# Reshaping a helical minibinder against RlpA

Our target was RlpA, a probable endolytic peptidoglycan transglycosylase from the Cyanobacteriota/Melainabacteria group, and its sequence here may cover just one domain. The site lay mostly on β-strands, where a hydrophobic patch was bordered by polar and charged groups.

The target sequence: MHFSGAASWYGGKFNGRKTSDGTVFDEKNLTAAHRSLPFGTRLLVMNRKTGDSCVVKVNDRGPFVDGRVIDLSKAAAKQLNMIGSGVATVDCLVLDGQ

The starting binder, 93 residues long: MDKSEYLELKSELVKLLEEIINGSVDKEEMIKKYKKILKKLKDNEFSEEVKKSFDEFVKNVNSDDYKKALSTAFKLFLLVADYFIKEEALKKR

The two are predicted to dock like this:
Amino acid sequence: MHFSGAASWYGGKFNGRKTSDGTVFDEKNLTAAHRSLPFGTRLLVMNRKTGDSCVVKVNDRGPFVDGRVIDLSKAAAKQLNMIGSGVATVDCLVLDGQ
Amino acid sequence: MDKSEYLELKSELVKLLEEIINGSVDKEEMIKKYKKILKKLKDNEFSEEVKKSFDEFVKNVNSDDYKKALSTAFKLFLLVADYFIKEEALKKR
């Protein structure tokens, strides 16, 4: 399974808060929020414009905005070179299960 | 291509992507496995894309640019997936 759409990132203010999976958010970990994918799901995420990619683990719920398909940790956004833009179009491939 | 061929190719490509990400495959094996996957596409409408993708993948692997090699393989997968999804949608109309 794969999907695509707008991604944003979050960090700073949320660091140290519990995510929806009950773990503590650490902006330095490669993690993501998704509406419905099981927690622990691994995603390969690629910034469509730059071709940069990274692997993230789903540990949170959201985003709940139409058109936004994933929110990324700060570390993931750095690897995708999207910190400055704040938003990027991404392609996501689910690595767990086909 | 039919659905079962697509699913086998997807599974093999995803497995290779994971092996590259985890570092569980060396350069020679990366190239051999990618070439094997691409041979399955050779007899379809993707012959130009296959040649370009292979050349780019080999270049990036040999230069230790595994992020770009991964991106190259992912882009080919997206192209094939988009083609198959569109073909399936047309069959359902």

Nothing was measured in an assay: the structures and all effects on binding were computed.

Two binder helices faced the site. From helix 1, Val14 rested on target Leu93, Glu18 on target Leu95 and Ile21 on target Val55. From helix 4, Phe74 spread across target Leu44, Met46, Asp91, Cys92 and Leu93. Binder Leu70, Lys75, Phe77 and Leu78 met the target around it, and Ser71 hydrogen-bonded to the backbone of target Gly51.

At each step, a script made substitutions in the working design, meaning the best binder so far.

## Ser11→Ala/Leu17→Ile

Ser11→Ala/Leu17→Ile was predicted to boost binding and became the working design. Leu17 had only grazed target Leu44 and Leu93, whereas Ile17 settled against Leu93. Hydrogen bonds also appeared from binder Glu18, Asn22 and Lys67 to target Asp96, Arg42 and Ser53, respectively. Isoleucine's shape may have fitted better, though alanine, without a steady target contact, could have stabilized helix 1.

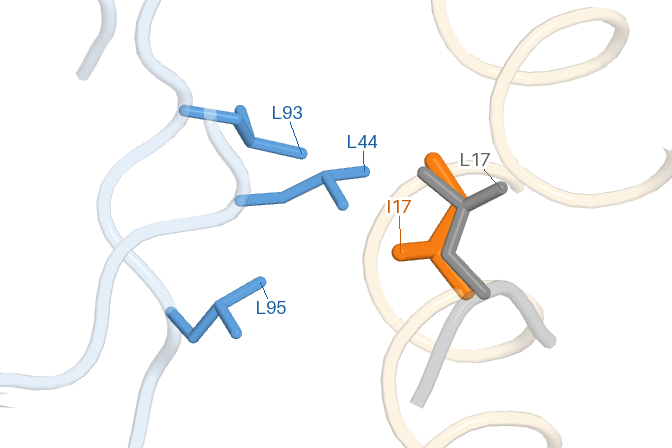
Leu17→Ile, with the old side chain gray, the new one orange, and target Leu44, Leu93 and Leu95 blue. Dashes in these pictures mark polar contacts in a single prediction; the text counts only contacts that most of the models share.

## Glu18→Val/Leu78→Phe

Glu18→Val/Leu78→Phe was expected to reduce affinity sharply and was dropped. Glu18 had lain against target Leu95 and Asp96, bonding to the latter's backbone, and Leu78 had touched target Asp91. The variant could not be placed reliably. Valine's side chain cannot hydrogen-bond and phenylalanine needs more room, so either might have been responsible.

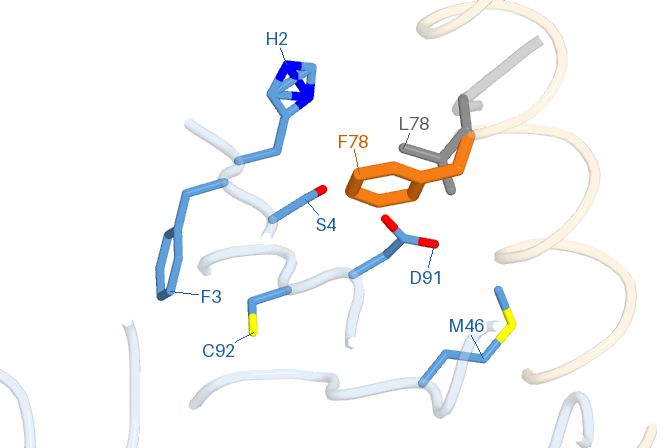
Leu78→Phe beside target His2, Met46 and Asp91.

## Ala11→Ser/Ile17→Met/Phe46→Leu/Phe77→Tyr

With Ala11→Ser/Ile17→Met/Phe46→Leu/Phe77→Tyr, predicted binding stayed about level, and the working design stood. Met17 still reached target Leu93. Tyr77 kept the ring's contacts with target His2 and Leu93 and added a hydrogen bond to His2, while binder Asn22 lost its bond to target Arg42. Positions 11 and 46 had no lasting target contact. Small gains and losses may have cancelled.

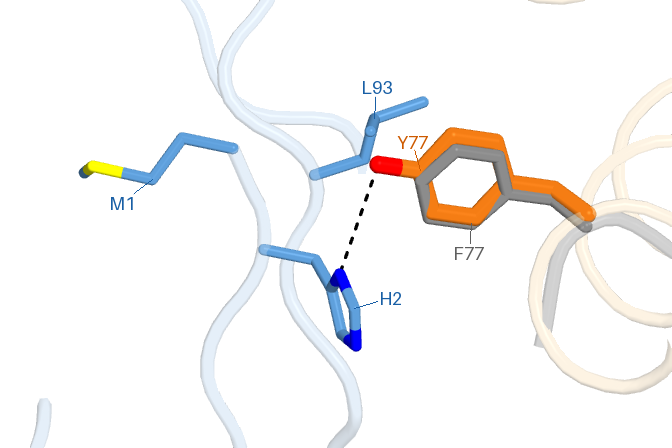
Phe77→Tyr with target Met1, His2 and Leu93.

## Lys3→Glu/Val14→Thr/Ser71→Asn/Phe84→Tyr

Lys3→Glu/Val14→Thr/Ser71→Asn/Phe84→Tyr was predicted to diminish binding and was set aside. Thr14 touched target Leu93 as valine had, Asn71 preserved serine's hydrogen bonds to target Gly51 and Ser53, and positions 3 and 84 stayed off the interface. However, the backbone of binder Lys67 lost its bond to target Ser53, perhaps because the larger asparagine altered the local spacing.

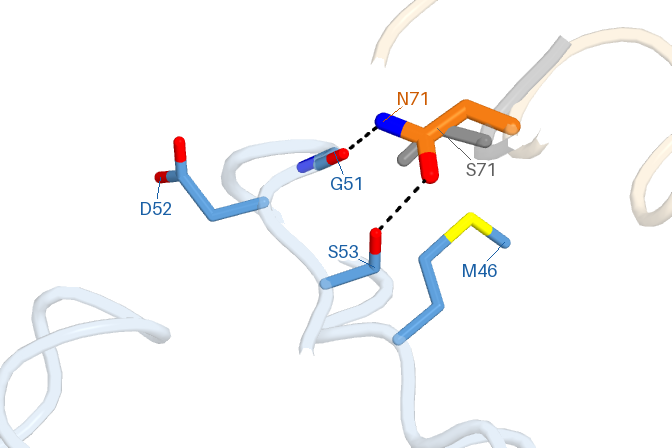
Ser71→Asn near target Gly51, Asp52 and Ser53.

## Val14→Thr/Asn22→Asp

Val14→Thr/Asn22→Asp was expected to enhance affinity, and both substitutions were carried forward. Asn22 had hydrogen-bonded to target Arg42 and Gln98; Asp22, similar in size but negatively charged, formed a salt bridge with Arg42. Thr14 merely brushed target Leu93 and Val94, where valine had sat firmly on Leu93. The charge pair seemed the likelier cause, although it was not tested alone.

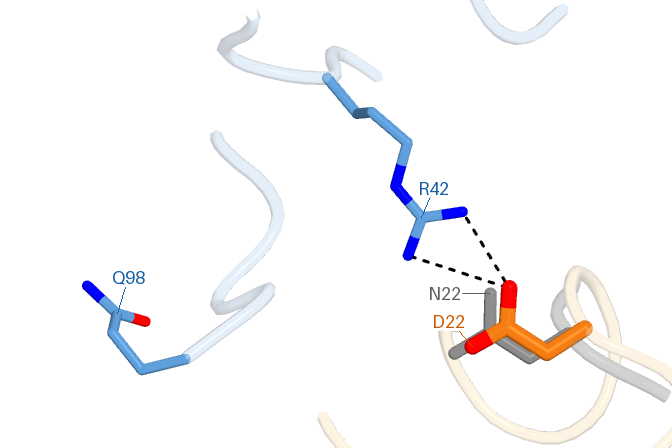
Asn22→Asp with target Arg42 and Gln98.

## Ile21→Thr/Leu70→Tyr

The pair Ile21→Thr/Leu70→Tyr was predicted to diminish binding greatly and was discarded. Ile21 had spanned target Val55 and Leu95, but the smaller, more polar threonine reached only Val55. Tyr70 stayed on target Leu44, while binder Lys67 lost its backbone bond to target Ser53. Thinner hydrophobic cover and an oversized ring were both plausible causes.

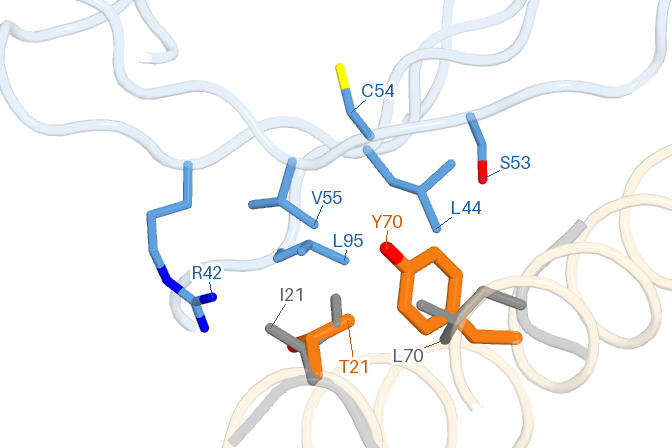
Ile21→Thr/Leu70→Tyr among target Leu44, Ser53, Val55 and Leu95.

## Glu18→Arg/Phe74→Met

Glu18→Arg/Phe74→Met, expected to reduce affinity steeply, was not kept. Arg18 bonded to the target backbone at Leu95 instead of Asp96. Met74 covered much of phenylalanine's patch but missed target Cys92, and the backbone bond from binder Lys67 to target Ser53 disappeared. A flexible chain may have been a poor replacement for a broad, rigid ring.

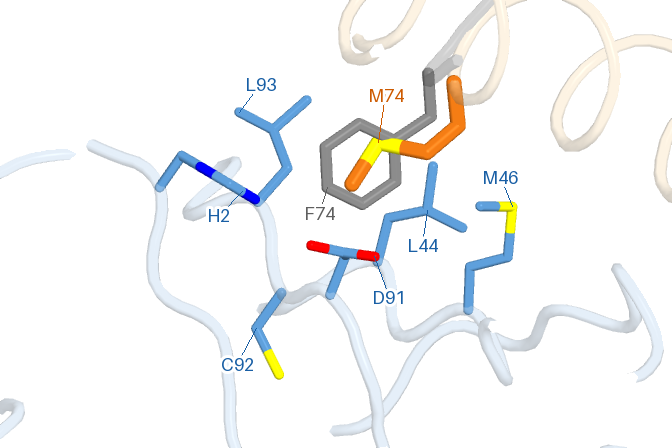
Phe74→Met with target Leu44, Met46, Asp91, Cys92 and Leu93.

## Lys67→Arg/Lys75→Tyr/Phe77→His/Leu78→Glu

Lys67→Arg/Lys75→Tyr/Phe77→His/Leu78→Glu was predicted to diminish binding severely, leaving the working design unchanged. The original residues had met the target from Ser53 and Gln79 across Met46 to His2, Asp91 and Leu93. No dependable arrangement emerged for the variant. Glu78 might have repelled target Asp91, and His77 offered a less hydrophobic ring, but these remained guesses.

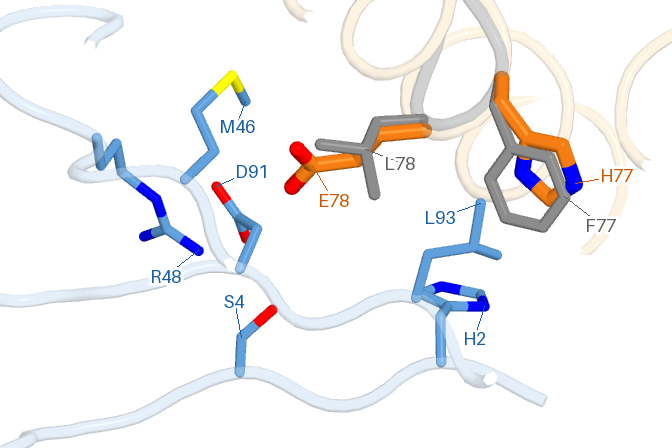
Leu78→Glu/Phe77→His, overlaid on the earlier design's pose, with target His2, Asp91 and Leu93.

## Ile21→Gln/Lys67→Arg/Lys75→Pro/Leu78→His

Ile21→Gln/Lys67→Arg/Lys75→Pro/Leu78→His was expected to reduce affinity by a wide margin and was rejected. The binder shifted: Gln21 bonded to the backbone of target Val55, Arg67 formed a salt bridge with target Asp52, and His78 touched target His2 instead of Asp91. Meanwhile, binder positions 17, 22 and 75 lost their holds on target Leu93, Arg42 and Met46, respectively. Proline may have distorted helix 4, and the new polar contacts apparently did not compensate.

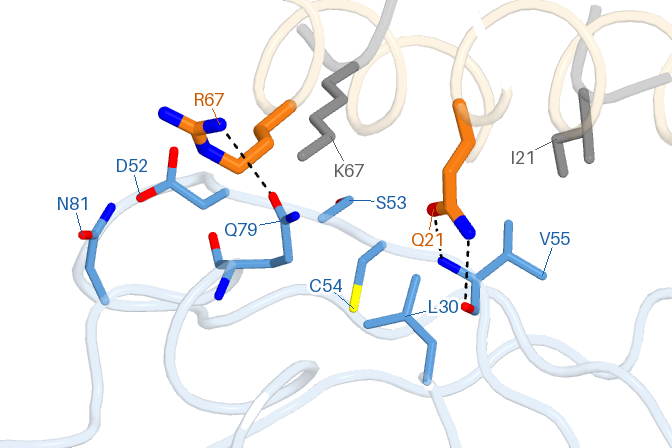
Lys67→Arg/Ile21→Gln with target Leu30, Asp52, Ser53, Val55 and Gln79.

## Ile17→Met/Lys67→Phe/Phe77→Val/Leu78→Asn

Together, Ile17→Met/Lys67→Phe/Phe77→Val/Leu78→Asn were predicted to diminish binding greatly, and none was retained. The binder's position became uncertain, so only the old contacts offered clues. Phenylalanine could not reproduce lysine's side-chain bond to target Gln79, and Val77 and Asn78 presumably offered less nonpolar surface to target His2, Leu93 and Asp91.

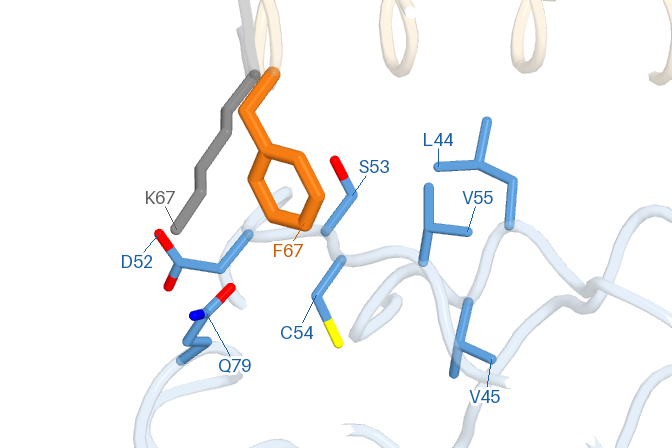
Lys67→Phe, superimposed on the earlier design's pose, near target Asp52, Ser53 and Gln79.

## Glu18→Lys/Leu70→Ala/Ser71→Met/Phe74→Ser

Glu18→Lys/Leu70→Ala/Ser71→Met/Phe74→Ser was expected to reduce affinity drastically and went no further. The modelled complex was too uncertain to read. Leu70 and Phe74 had covered the patch around target Leu44, which alanine and serine were probably too small to do. The side chains that had bonded to target Asp96, Gly51 and Ser53 were gone as well.

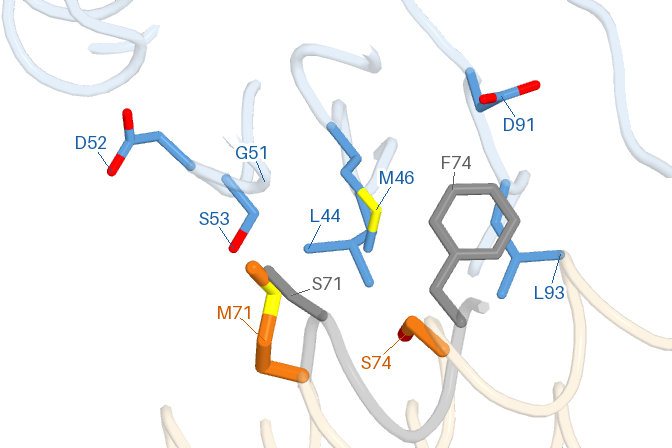
Phe74→Ser/Ser71→Met with target Leu44, Met46, Gly51, Ser53 and Leu93.

## Lys10→Met/Asp26→Thr/Tyr66→Phe/Phe77→Tyr

Lys10→Met/Asp26→Thr/Tyr66→Phe/Phe77→Tyr was predicted to boost binding, and all four entered the working design. Tyr77 lay against target His2 and Leu93 just as phenylalanine had. Positions 10 in helix 1, 26 in a loop and 66 in helix 4 made no persistent target contact before or after. The contacts did not explain this gain.

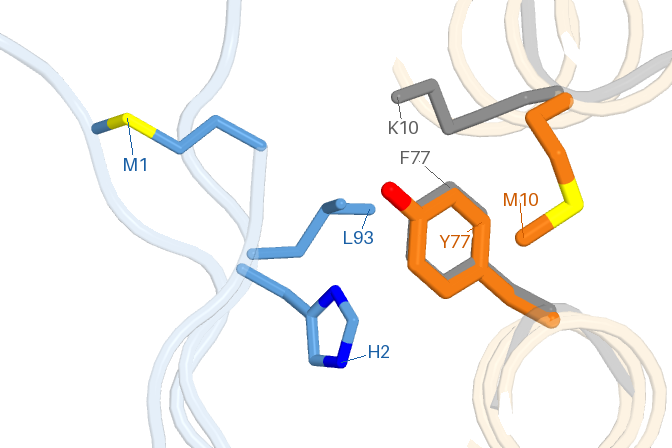
Phe77→Tyr/Lys10→Met with target Met1, His2 and Leu93.

## Thr14→Ser/Ile17→Ala

Thr14→Ser/Ile17→Ala was expected to reduce affinity and was not adopted. Ser14 skimmed target Leu93 much as threonine had, though it no longer reached Val94. Ala17 also only skimmed Leu93, where isoleucine had been well seated. Shortening both side chains probably left that target leucine less well covered.

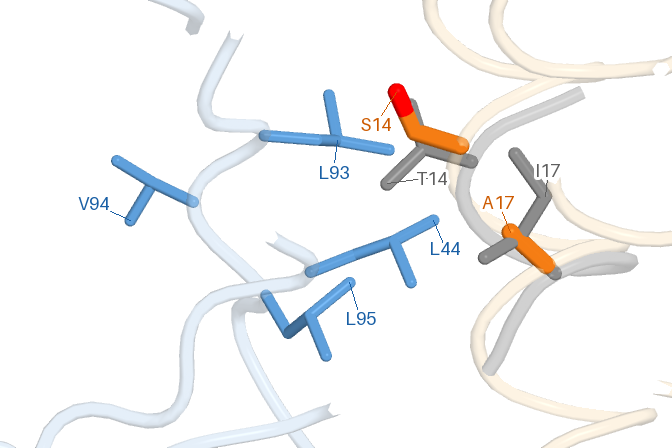
Ile17→Ala/Thr14→Ser near target Leu93, Val94 and Leu95.

## Ser71→Pro/Phe74→Ala

Ser71→Pro/Phe74→Ala was predicted to diminish binding sharply, so the working design held. Of phenylalanine's broad footprint, Ala74 retained only target Met46. Pro71 leaned on target Met46 and Ser53 without serine's hydrogen bonds. Binder Ile17, Lys67 and Lys75 also lost contacts, suggesting that a hollowed centre, a proline within the helix, or both had loosened the wider interface.

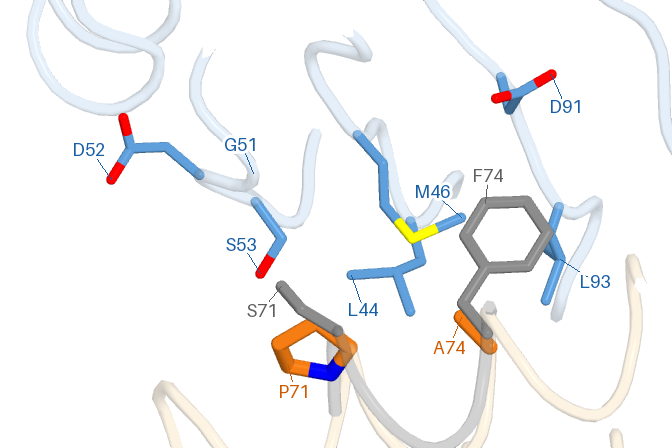
Phe74→Ala/Ser71→Pro with target Leu44, Met46, Gly51, Ser53 and Leu93.

## Ser4→Ala/Ser71→Asn

Ser4→Ala/Ser71→Asn, expected to reduce affinity, was left behind. Position 4 had no steady partner on the target, and Asn71 bonded to target Gly51 and Ser53 as serine had. Binder Thr14 and Lys67 even gained contacts, so the cause was unclear. Still, both variants carrying Asn71 had fared worse, hinting that the smaller serine fitted better.

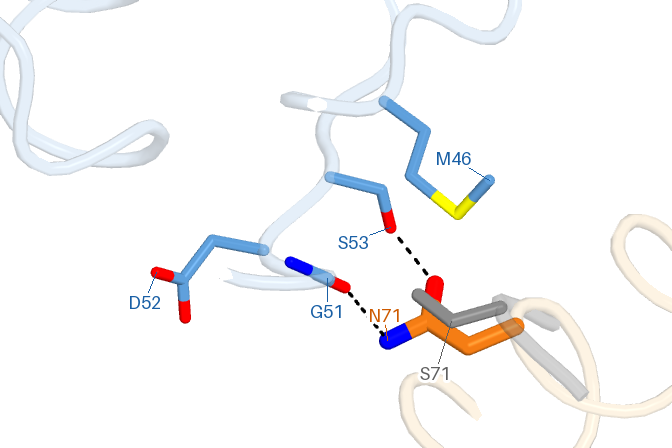
Ser71→Asn beside target Met46, Gly51 and Ser53.

## Ile21→Phe/Asp22→Lys/Lys67→Ser/Phe74→Leu

Ile21→Phe/Asp22→Lys/Lys67→Ser/Phe74→Leu was predicted to diminish binding and was dropped. Reversing the charge at position 22 removed the salt bridge to target Arg42, and Leu74 fell short of target Cys92. Phe21 traded target Leu95 for Arg42, while Ser67 bonded to target Ser53 instead of Gln79. A new salt bridge from binder Lys68 to target Asp52 apparently could not offset the losses.

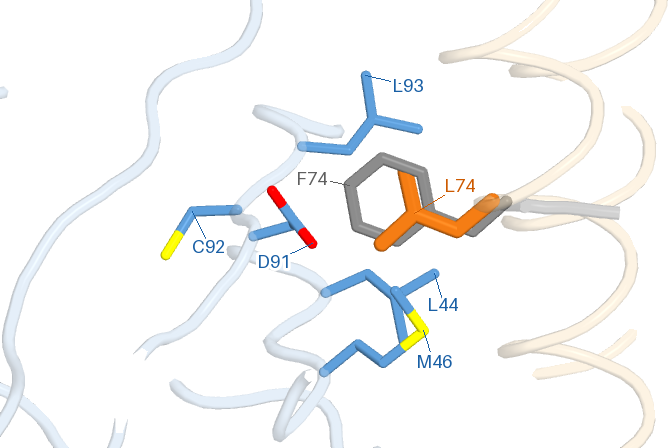
Phe74→Leu among target Leu44, Met46, Asp91, Cys92 and Leu93.

## Ile17→Thr/Phe74→Met

Ile17→Thr/Phe74→Met was expected to reduce affinity and was not carried forward. Thr17 exchanged isoleucine's firm contact with target Leu93 for glancing ones with Leu93 and Leu95. Met74 reached the same target residues as phenylalanine, and binder Leu70 gained contact with target Leu44. Weaker packing at position 17, the missing ring at 74, or both may have mattered.

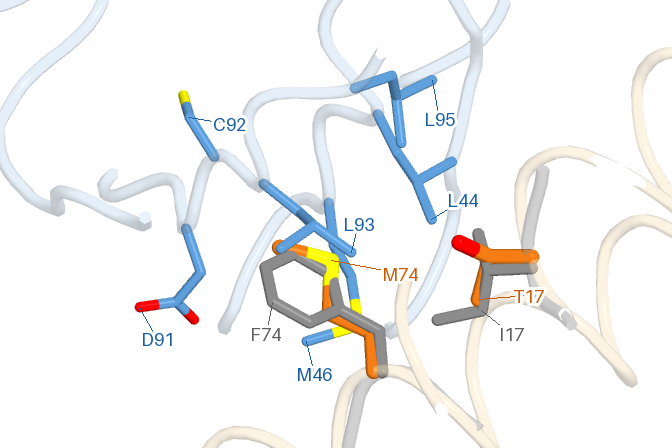
Phe74→Met/Ile17→Thr with target Leu44, Met46, Leu93 and Leu95.

## The substitutions taken together

The best design overall carried Lys10→Met/Ser11→Ala/Val14→Thr/Leu17→Ile/Asn22→Asp/Asp26→Thr/Tyr66→Phe/Phe77→Tyr. These substitutions were predicted to boost binding greatly over the start, and the interface was modelled with confidence.

Its sequence: MDKSEYLELMAELTKLIEEIIDGSVTKEEMIKKYKKILKKLKDNEFSEEVKKSFDEFVKNVNSDDFKKALSTAFKLYLLVADYFIKEEALKKR

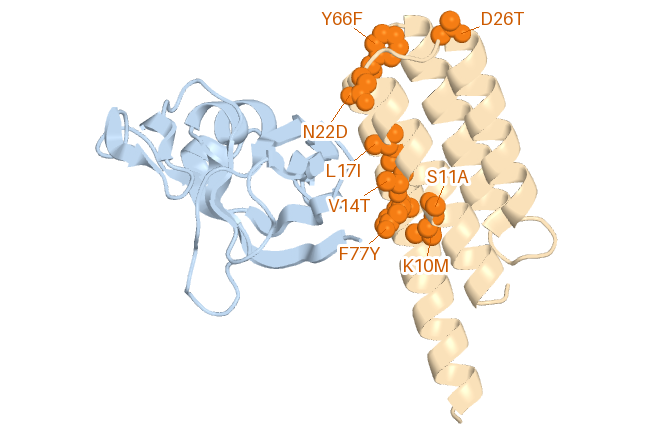
The whole final complex, with the target pale blue, the binder pale orange, and side chains that differ from the start as orange spheres.

So what did this target want from a binder? At the centre, the predictions favored phenylalanine at binder position 74, covering target Leu44, Met46 and Asp91 through Leu93. Every variant that replaced it fared worse, though each carried other substitutions too. Around it they favored substantial hydrophobic side chains: Ile17 on target Leu93, Ile21 on target Val55 and Leu95, Leu78 on target His2 and Asp91, and tyrosine or phenylalanine at 77 on target His2 and Leu93. Binder Lys75 added cover on target Met46.

At the rim, they favored an acid at binder position 22 facing target Arg42, a small hydrogen-bonding serine at 71 beside target Gly51 and Ser53, and Lys67 reaching target Gln79. Binder Glu18 also remained, bonded to the backbone of target Asp96 despite the nearby like charge.

The things to avoid, inferred from substitutions made in groups, were shrinking the hydrophobic side chains or making them strongly polar, placing positive charge at binder positions 18 or 22, adding bulk at 70 or 71, and putting proline into helix 4.